# Mutational analysis of a minibinder against the chaperone CesF

The target was the chaperone CesF from Enterobacteriaceae.

Target sequence: MNEQFLTDLAHTFGITLEEPTDALAFHDNDGHEWILECAPQSEILFFYCYLSNTEPEQMNKILEINSNREMLGMFLLSLKENKVLLNIAFPANKIDITEFTNLMENGYIIKKEIINSFLL

Starting binder sequence: VVTIALIPLPGGIHFFVYAVSRERRNSPQYQLVRALSRVLAYVMNAKSRDPEDRREARRLLREFLRENPERVAEALREFPVDEDGRVTPR

Predicted complex (target, then binder):
């Protein structure tokens, strides 16, 4: 269905597929896991990294970081199942592979800035 | 068969990537691939300038091999690992 973009990306990255792919998983330089998956019944892709579990005292800081567009660009912090995620959503037909690799690079840099600022 | 690929990016940034099924994400096979991908990311980081990252990558690789003995025999023919957790050629 909307997994064709994920399948095309997997083939471009050199991954052998034996079944339809629901998501791609990545591990960056620091061993942090990122997921690229398709939203149900849509052509929107989500690319996200788990940062931490949710703590009540961190909510104002999360909102402050989300207001910093120079730091985050098009990324944002979100909550899912009591977890804080660094996340970007984009339409599958608006991003080619070169642009996606730019998202991966920028995402890693932004993650490092958030961890350094947030966990200090 | 599941494969892991390396995606090198500018500035010394890299990602390891593999395909996932939501239905089988918790299966032993995918958990092993997930763990191996994480270890490979740390081993690649261990080639960086930071000796602490190299030590951490070796520690994680050793833990991975200890926790997954059934899959270790299959993997060791391609990725031999010494007692300190380093990946060495045979």
């Amino acid at each position: 269905m909307n997994e064709q973009f994920l399948t095309d990306l997997a083939h471009t990255f050199g991954i052998t597929l034996e079944e339809p792919t629901d998501a791609l998983a990545f591990h960056d330089n620091d061993g942090h896991e990122w997921i690229l998956e398709c939203a149900p019944q849509s052509e929107i892709l989500f690319f996200y990294c788990y940062l931490s579990n949710t703590e009540p005292e961190q909510m104002n800081k999360i909102l402050e970081i989300n207001s910093n567009r120079e730091m985050l660009g098009m990324f944002l912090l979100s909550l899912k199942e009591n977890k804080v995620l660094l996340n970007i959503a984009f339409p599958a037909n608006k991003i080619d592979i070169t642009e996606f690799t730019n998202l991966m690079e920028n995402g890693y840099i932004i993650k490092k800035e958030i961890i350094n600022s947030f966990l200090l | 068969v599941v494969t892991i690929a390396l995606i090198p990016l500018p500035g010394g940034i890299h990602f390891f990537v593999y395909a996932v099924s939501r239905e089988r994400r918790n299966s032993p096979q995918y958990q092993l691939v997930r763990a191996l991908s994480r270890v490979l990311a740390y081993v690649m980081n261990a080639k960086s300038r930071d000796p602490e990252d190299r030590r951490e990558a070796r520690r994680l690789l050793r833990e991975f091999l200890r926790e997954n003995p059934e899959r270790v025999a299959e993997a060791l023919r391609e990725f031999p690992v010494d007692e300190d957790g380093r990946v060495t050629p045979r």

All structures and effects on binding described here came from a structure prediction model, and none was measured in the laboratory.

## The helix over CesF His27

The first mutant, Arg38→Lys in the binder's first helix, left predicted binding about the same. Lysine, also long and positively charged, lay against CesF His27 as arginine had, although binder Arg25 lost its salt bridge to CesF Glu37. The starting sequence remained the working design.

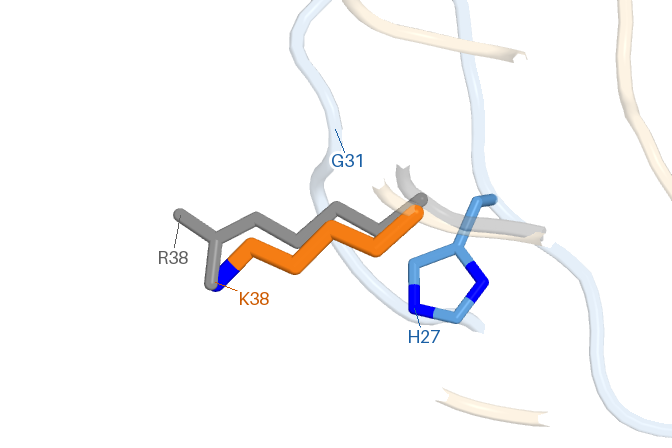
Arg38→Lys beside CesF His27 and Gly31, with the old side chain in gray, the new one in orange and target residues in blue. Here and below, any dashes link polar atoms that lie close in one sampled model; the text goes by what most predictions agree on, which may be fewer bonds.

Together, Tyr30→Ala, Ser37→Gly and Arg38→Asp were predicted to diminish binding greatly and were discarded. Tyr30 had made no stable contact, whereas Ser37 had hydrogen-bonded to CesF His27 and Arg38 had rested against it. No reliable complex emerged. Disrupted contacts with the histidine, or a helix loosened by glycine, could have been responsible.

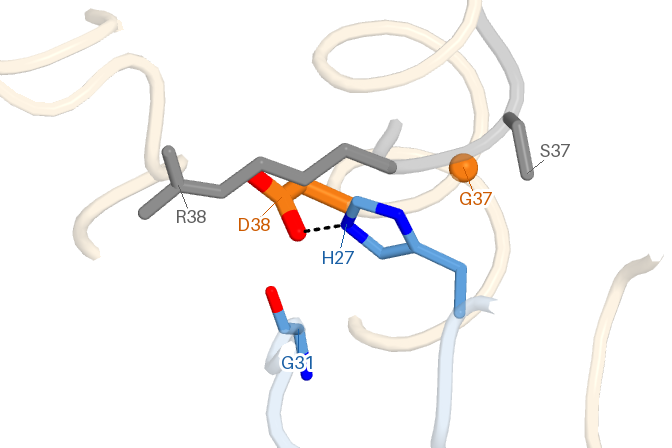
Arg38→Asp and Ser37→Gly near CesF His27 and Gly31.

## The binder's strands

Predicted binding was weaker with Ala19→Leu, in the second strand, so alanine stayed. Its methyl group had touched CesF Thr21, between binder residues whose backbones paired with the target. The mutant could not be placed confidently, perhaps because leucine needed more room than this pairing allowed.

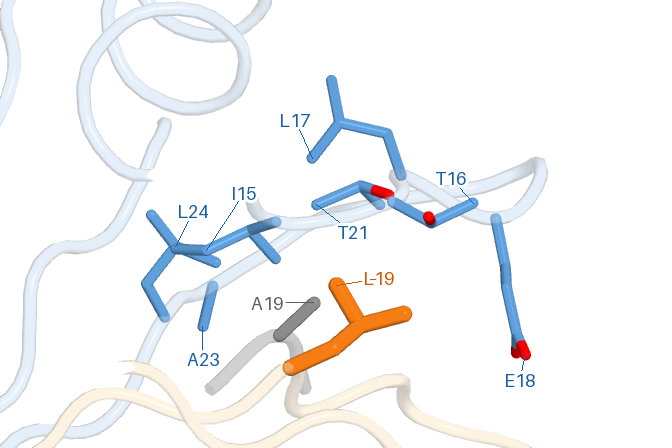
Ala19→Leu among CesF Ile15, Leu17, Thr21, Ala23 and Leu24.

Combining Ile7→Val in the first strand with Arg25→Glu in a loop made little difference to predicted binding, and neither was kept. The shorter valine still met CesF Phe13 but no longer reached CesF Phe26 or Met104, while glutamate gave up the salt bridge to CesF Glu37. These contacts may have been dispensable, or offset by a new hydrogen bond from binder Tyr18 to CesF Glu33.

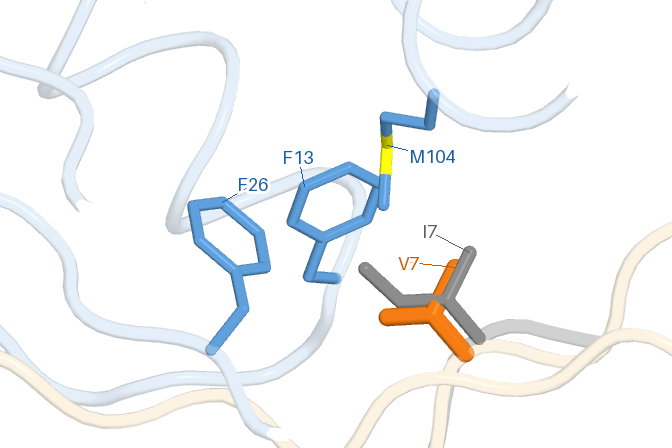
Ile7→Val with CesF Phe13, Phe26 and Met104.

Leu9→Arg, further along the first strand, was predicted to diminish binding and was dropped. Leucine had lain against Thr101, Met104 and Glu105 on a CesF helix. Arginine gave no dependable bound structure, suggesting that its charge or size suited this partly nonpolar site poorly despite the nearby glutamate.

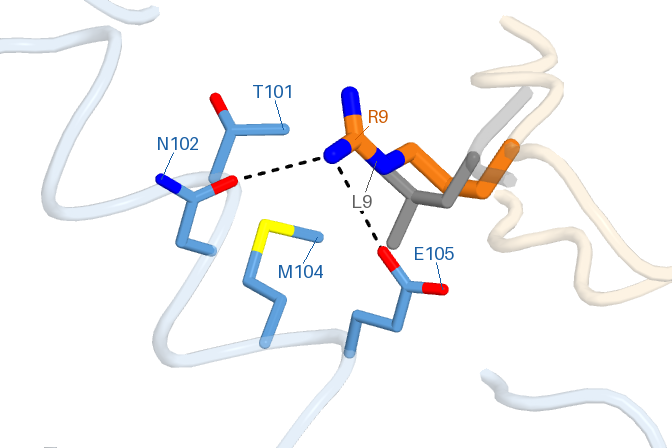
Leu9→Arg facing CesF Thr101, Met104 and Glu105.

The second-strand pair Ile13→Met and Phe15→Asn made predicted binding much weaker and was rejected. Ile13 had contacted CesF Glu105, Tyr108 and Ile109, and Phe15 had sat among CesF Phe26, Asp28, Trp34, Met104 and Tyr108. The mutant's placement was uncertain. A small polar amide in that aromatic pocket was a plausible cause, but the mutations were not separated.

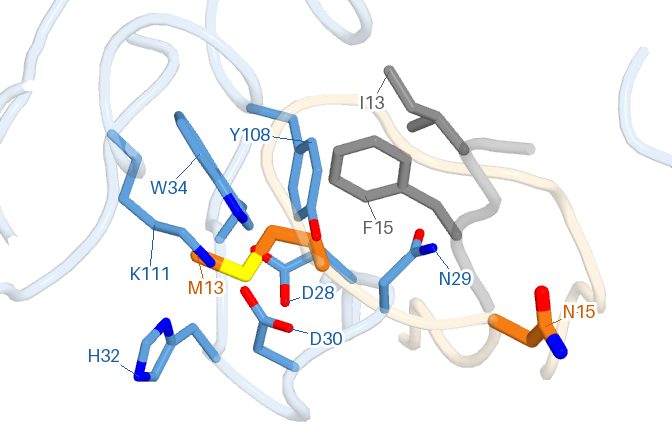
Ile13→Met and Phe15→Asn, laid onto the earlier design's pose, near CesF Asp28, Trp34 and Tyr108.

Val1→Gly with Phe16→Tyr was predicted to boost binding, and this mutant became the working design. Residue 1 only grazed the target in either form, and Tyr16 kept the backbone hydrogen bond to CesF His27. Binder Arg22 lost a hydrogen bond to the backbone of CesF Cys38. The contacts did not explain the gain.

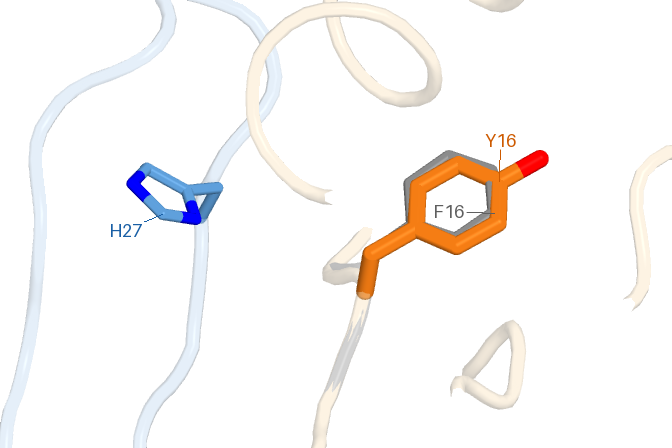
Phe16→Tyr next to CesF His27.

## The helix beside the CesF Asn29 turn

With Gly12→Ser in the loop between the strands and Ala41→Leu in the helix, predicted binding was far weaker, and both were set aside. Ser12 preserved the backbone hydrogen bond to CesF Asn29. Ala41 had touched CesF His27, but leucine met CesF Asp28 and Asn29 instead, and neighbouring binder Tyr42 came away from CesF Asp30 and Gly31. The added bulk may have displaced the helix, outweighing new contacts along the second strand.

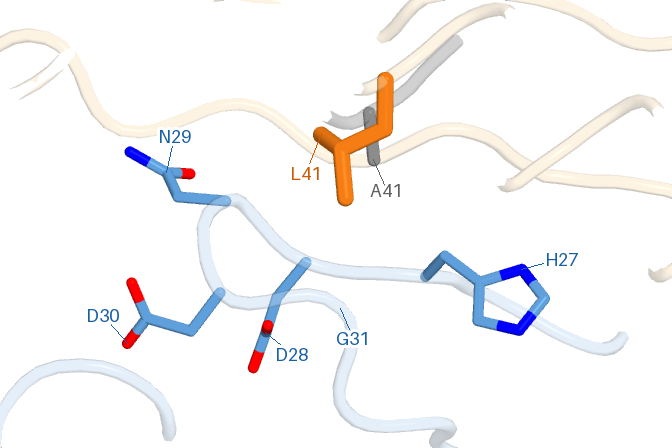
Ala41→Leu beside CesF His27 through Gly31.

Tyr42→Leu gave stronger predicted binding and was carried forward. Leucine covered CesF Asp30 and Gly31, as tyrosine had. Elsewhere, binder His14 gained a hydrogen bond to CesF Asn29, Arg22 a salt bridge to CesF Asp22, and Arg38 a contact with CesF Gly31. The more compact side chain may have let the binder settle closer while still reaching the turn.

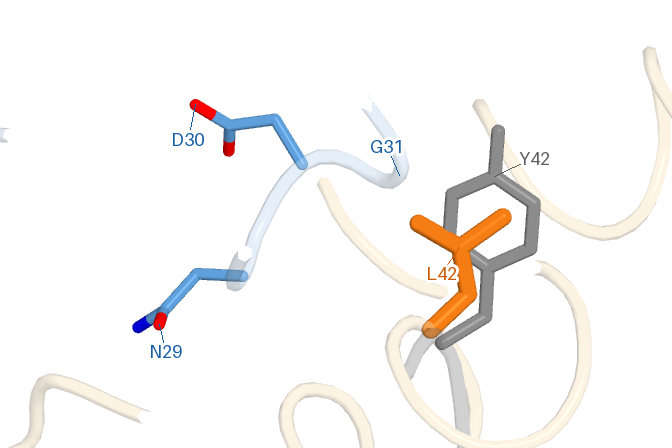
Tyr42→Leu at CesF Asn29, Asp30 and Gly31.

## The strand ends and the interface rim

A mutant carrying Ile13→Ala, Ala19→Lys and Arg34→Leu was predicted to diminish binding sharply and was not retained. It shortened a side chain that had lain on the CesF helix, removed Arg34's salt bridge to CesF Glu33, and put a long, charged residue where alanine had lightly brushed CesF Ile15, Leu17, Thr21, Ala23 and Leu24. Any of these could have mattered, and no trustworthy complex was obtained.

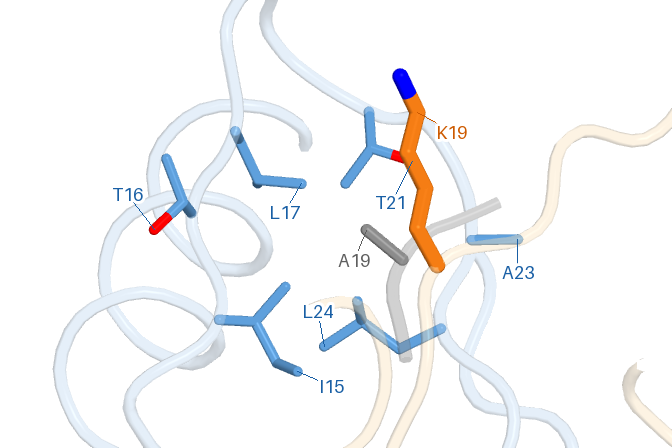
Ala19→Lys among CesF Ile15, Leu17, Thr21, Ala23 and Leu24.

Thr3→Val, Val20→Ile and Arg38→Lys jointly strengthened predicted binding and entered the working design. Ile20 kept its contacts with CesF Asp22, Ala23 and Ala25, and Lys38 those with CesF His27 and Gly31. Val3 lost threonine's hydrogen bond to the CesF Thr16 backbone, but binder Val2 now paired with that backbone and Ala5 met CesF Ile15. This N-terminal rearrangement was a plausible source of the gain, although no mutant isolated it.

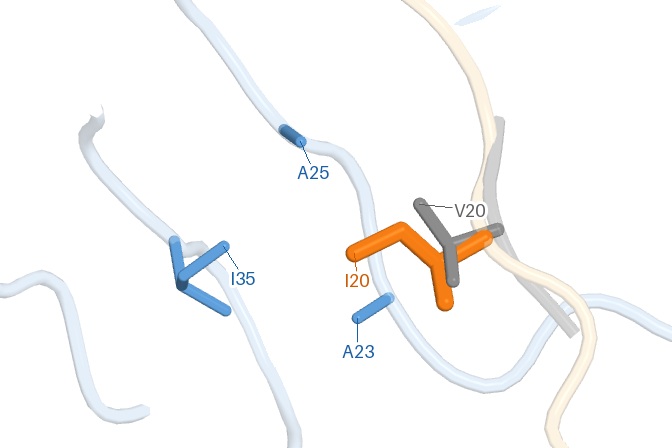
Val20→Ile with CesF Ala23, Ala25 and Ile35.

Arg24→Ala, Gln29→Arg and Pro80→Ala were predicted to boost binding, and all three were adopted. In the loop, Ala24 gave up arginine's salt bridge to CesF Glu19, while positions 29 in the helix and 80 in the third strand had no lasting target contact before or after. Binder Val2 gained a contact with CesF Gly14, and Leu60 lost one with CesF Asp30. These changes offered no clear explanation.

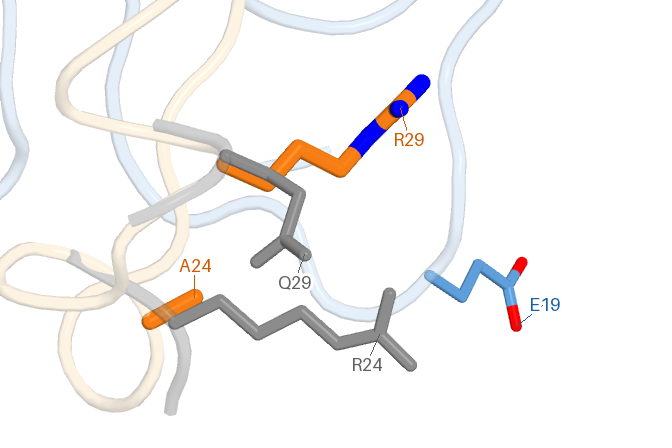
Arg24→Ala and Gln29→Arg, shown with CesF Glu19.

The first-strand mutations Ile4→Arg and Leu9→Phe left predicted binding much weaker and were abandoned. Position 4 still only skimmed CesF Ile15. Phenylalanine added CesF Met104 to leucine's contacts, but binder Pro10 and Ile13 both lost CesF Glu105. The larger ring may have pushed its neighbours off the target helix, though the arginine could also have contributed.

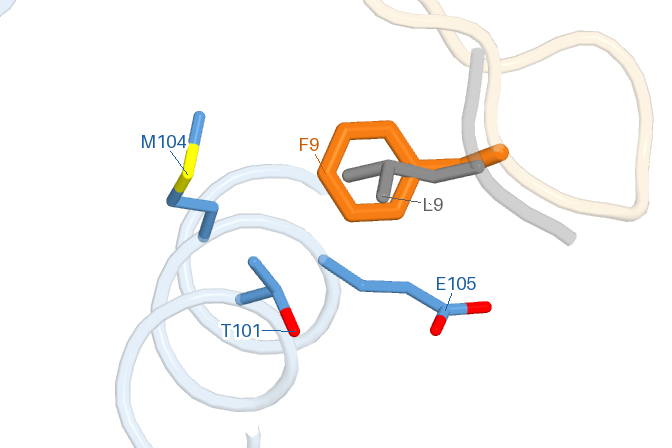
Leu9→Phe against CesF Thr101, Met104 and Glu105.

## The helix face across the CesF hairpin

Leu42→Val alone was predicted to diminish binding greatly, so leucine remained. Valine scarcely reached CesF Asp30 and Gly31, which leucine had covered. Binder Leu60 regained contact with CesF Asp30, while Arg25 lost its salt bridge. Reach appeared to matter here, and valine's β-branching is also less favourable in a helix.

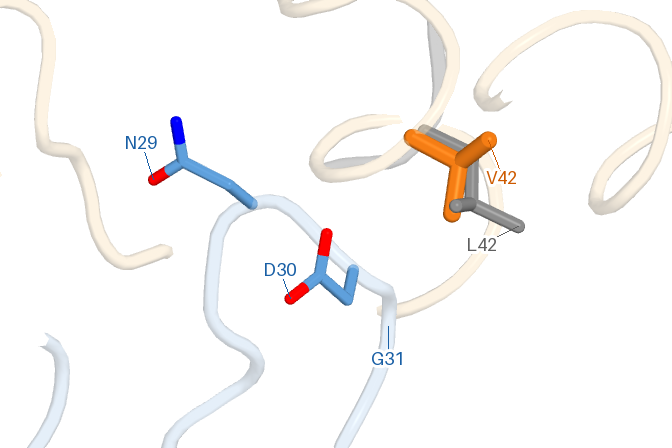
Leu42→Val at CesF Asn29, Asp30 and Gly31.

For Ser37→Gln, predicted binding was far weaker, and serine was kept. Glutamine still hydrogen-bonded to CesF His27 and added a bond to the CesF Ala25 backbone. However, binder Tyr18 lost its contact with CesF His27, and His14 lost a hydrogen bond to CesF Asn29. Accommodating the longer side chain seemed to cost more than the extra bond supplied.

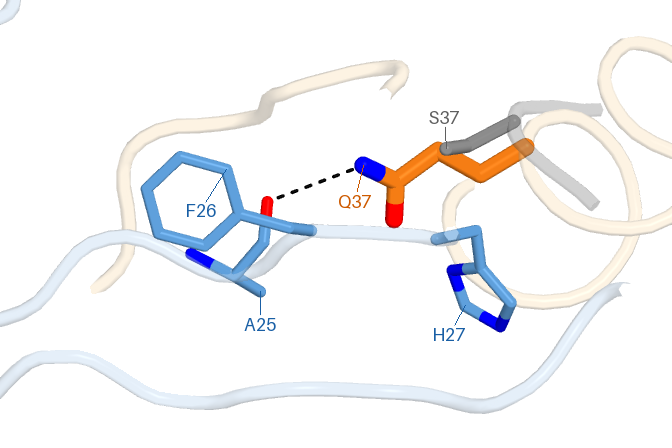
Ser37→Gln beside CesF Ala25, Phe26 and His27.

The combination of Ala19→Ile, Arg34→Leu and Leu42→His was predicted to diminish binding severely and went no further. It enlarged the residue near CesF Thr21, removed the salt bridge to CesF Glu33 and placed a polar ring by CesF Asp30 and Gly31. The binding mode was unresolved, but crowding at position 19 would fit the earlier leucine and lysine mutants there.

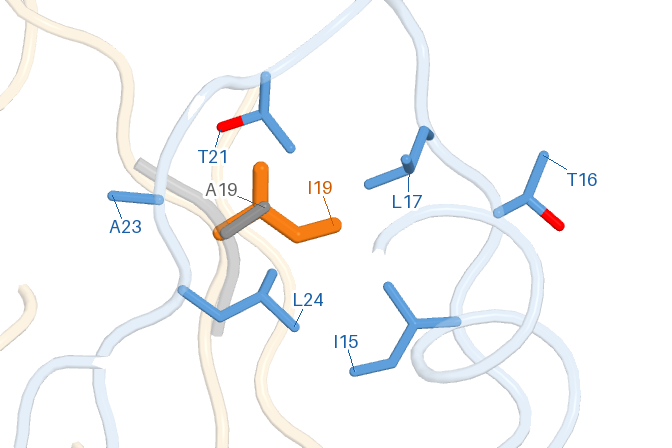
Ala19→Ile among CesF Ile15, Leu17, Thr21, Ala23 and Leu24.

## The paired strand and the aromatic pocket

Predicted binding was essentially unchanged by Ile7→Val, Ile20→Trp and Arg25→His, and the working design stood. Val7 again touched only CesF Phe13, and His25 did not replace the salt bridge to CesF Glu37. Trp20 shifted its side-chain contact from CesF Ala25 to Asp22 but kept the backbone bonds to CesF Asp22 and Ala23, which may explain why its bulk was tolerated.

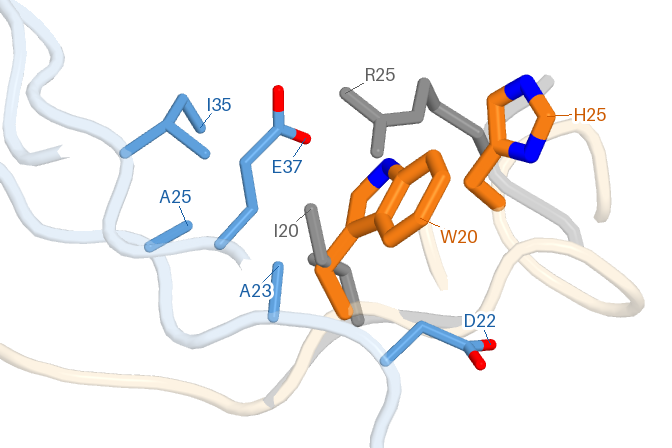
Ile20→Trp and Arg25→His near CesF Asp22, Ala23, Ala25 and Glu37.

Phe15→Ile weakened predicted binding and was not adopted. Isoleucine kept contact with CesF Phe26, Asp28 and Met104 but missed CesF Trp34. Nearby, binder Ile7 lost CesF Phe26, Ile13 lost CesF Ile109, and His14 lost its backbone pairing with CesF Asn29. Hydrophobicity alone apparently could not replace the size and shape of the ring.

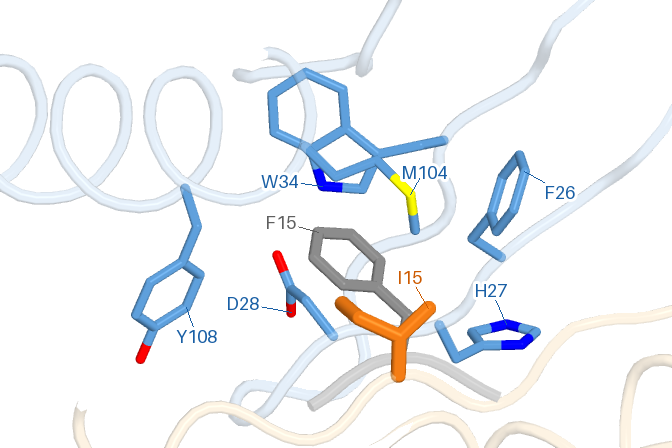
Phe15→Ile among CesF Phe26, Asp28, Trp34, Met104 and Tyr108.

Phe15→Asp, Tyr16→Phe and Arg34→Asn together gave much weaker predicted binding and were rejected. They put a negative charge where the ring had met CesF Phe26 and Trp34, restored the original residue 16, and removed the salt bridge to CesF Glu33. No credible complex was modelled. Burying aspartate was probably costly, although its share could not be determined.

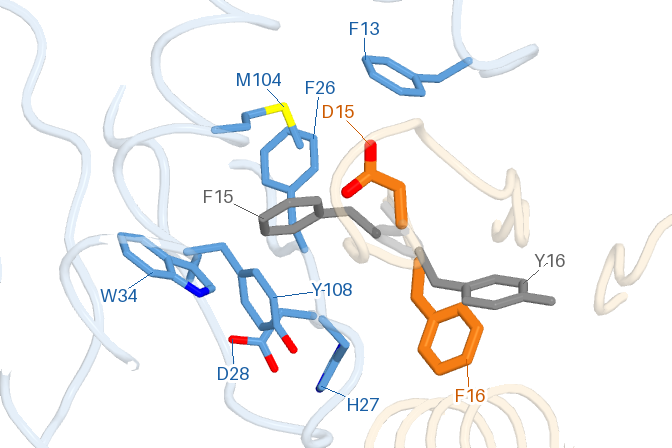
Phe15→Asp and Tyr16→Phe with CesF Phe26, His27, Asp28, Trp34 and Met104.

## The complete interface

The best design carried Val1→Gly, Thr3→Val, Phe16→Tyr, Val20→Ile, Arg24→Ala, Gln29→Arg, Arg38→Lys, Tyr42→Leu and Pro80→Ala. Its predicted binding was far stronger than that of the starting binder, and its interface was modelled with confidence.

Final binder sequence: GVVIALIPLPGGIHFYVYAISREARNSPRYQLVRALSKVLALVMNAKSRDPEDRREARRLLREFLRENPERVAEALREFAVDEDGRVTPR

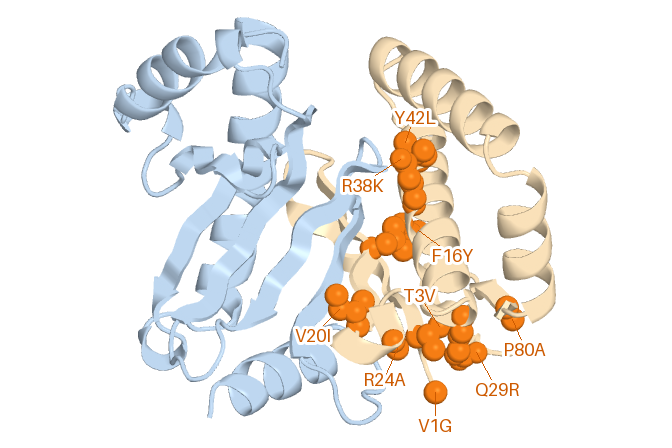
The final complex, with CesF in pale blue, the binder in pale orange and side chains that differ from the start as orange spheres.

The predictions favoured a binder strand whose residues 14, 16, 18 and 20 paired with the CesF backbone between Asp22 and Asn29, supplemented by binder Val2 pairing with CesF Thr16. Beside this framework they favoured an aromatic Phe15 against CesF Phe26, Trp34 and Met104, with aliphatic Leu9 and Ile13 on the target helix. On the binder helix, they preferred small residues at 37 and 41 over CesF His27, lysine or arginine at 38, and leucine at 42 against CesF Asp30 and Gly31. Binder Arg34 may be worth retaining opposite CesF Glu33, although it was never changed alone.

Binder positions 7, 20 and 25 tolerated the substitutions tried. The predictions disfavoured enlarging residues 19, 37 or 41, placing arginine or phenylalanine at 9, removing the ring at 15, and shortening 42 to valine, with some of this evidence coming only from combined mutations. Overall, they favoured side chains sized to preserve neighbouring contacts over larger ones that added a contact of their own.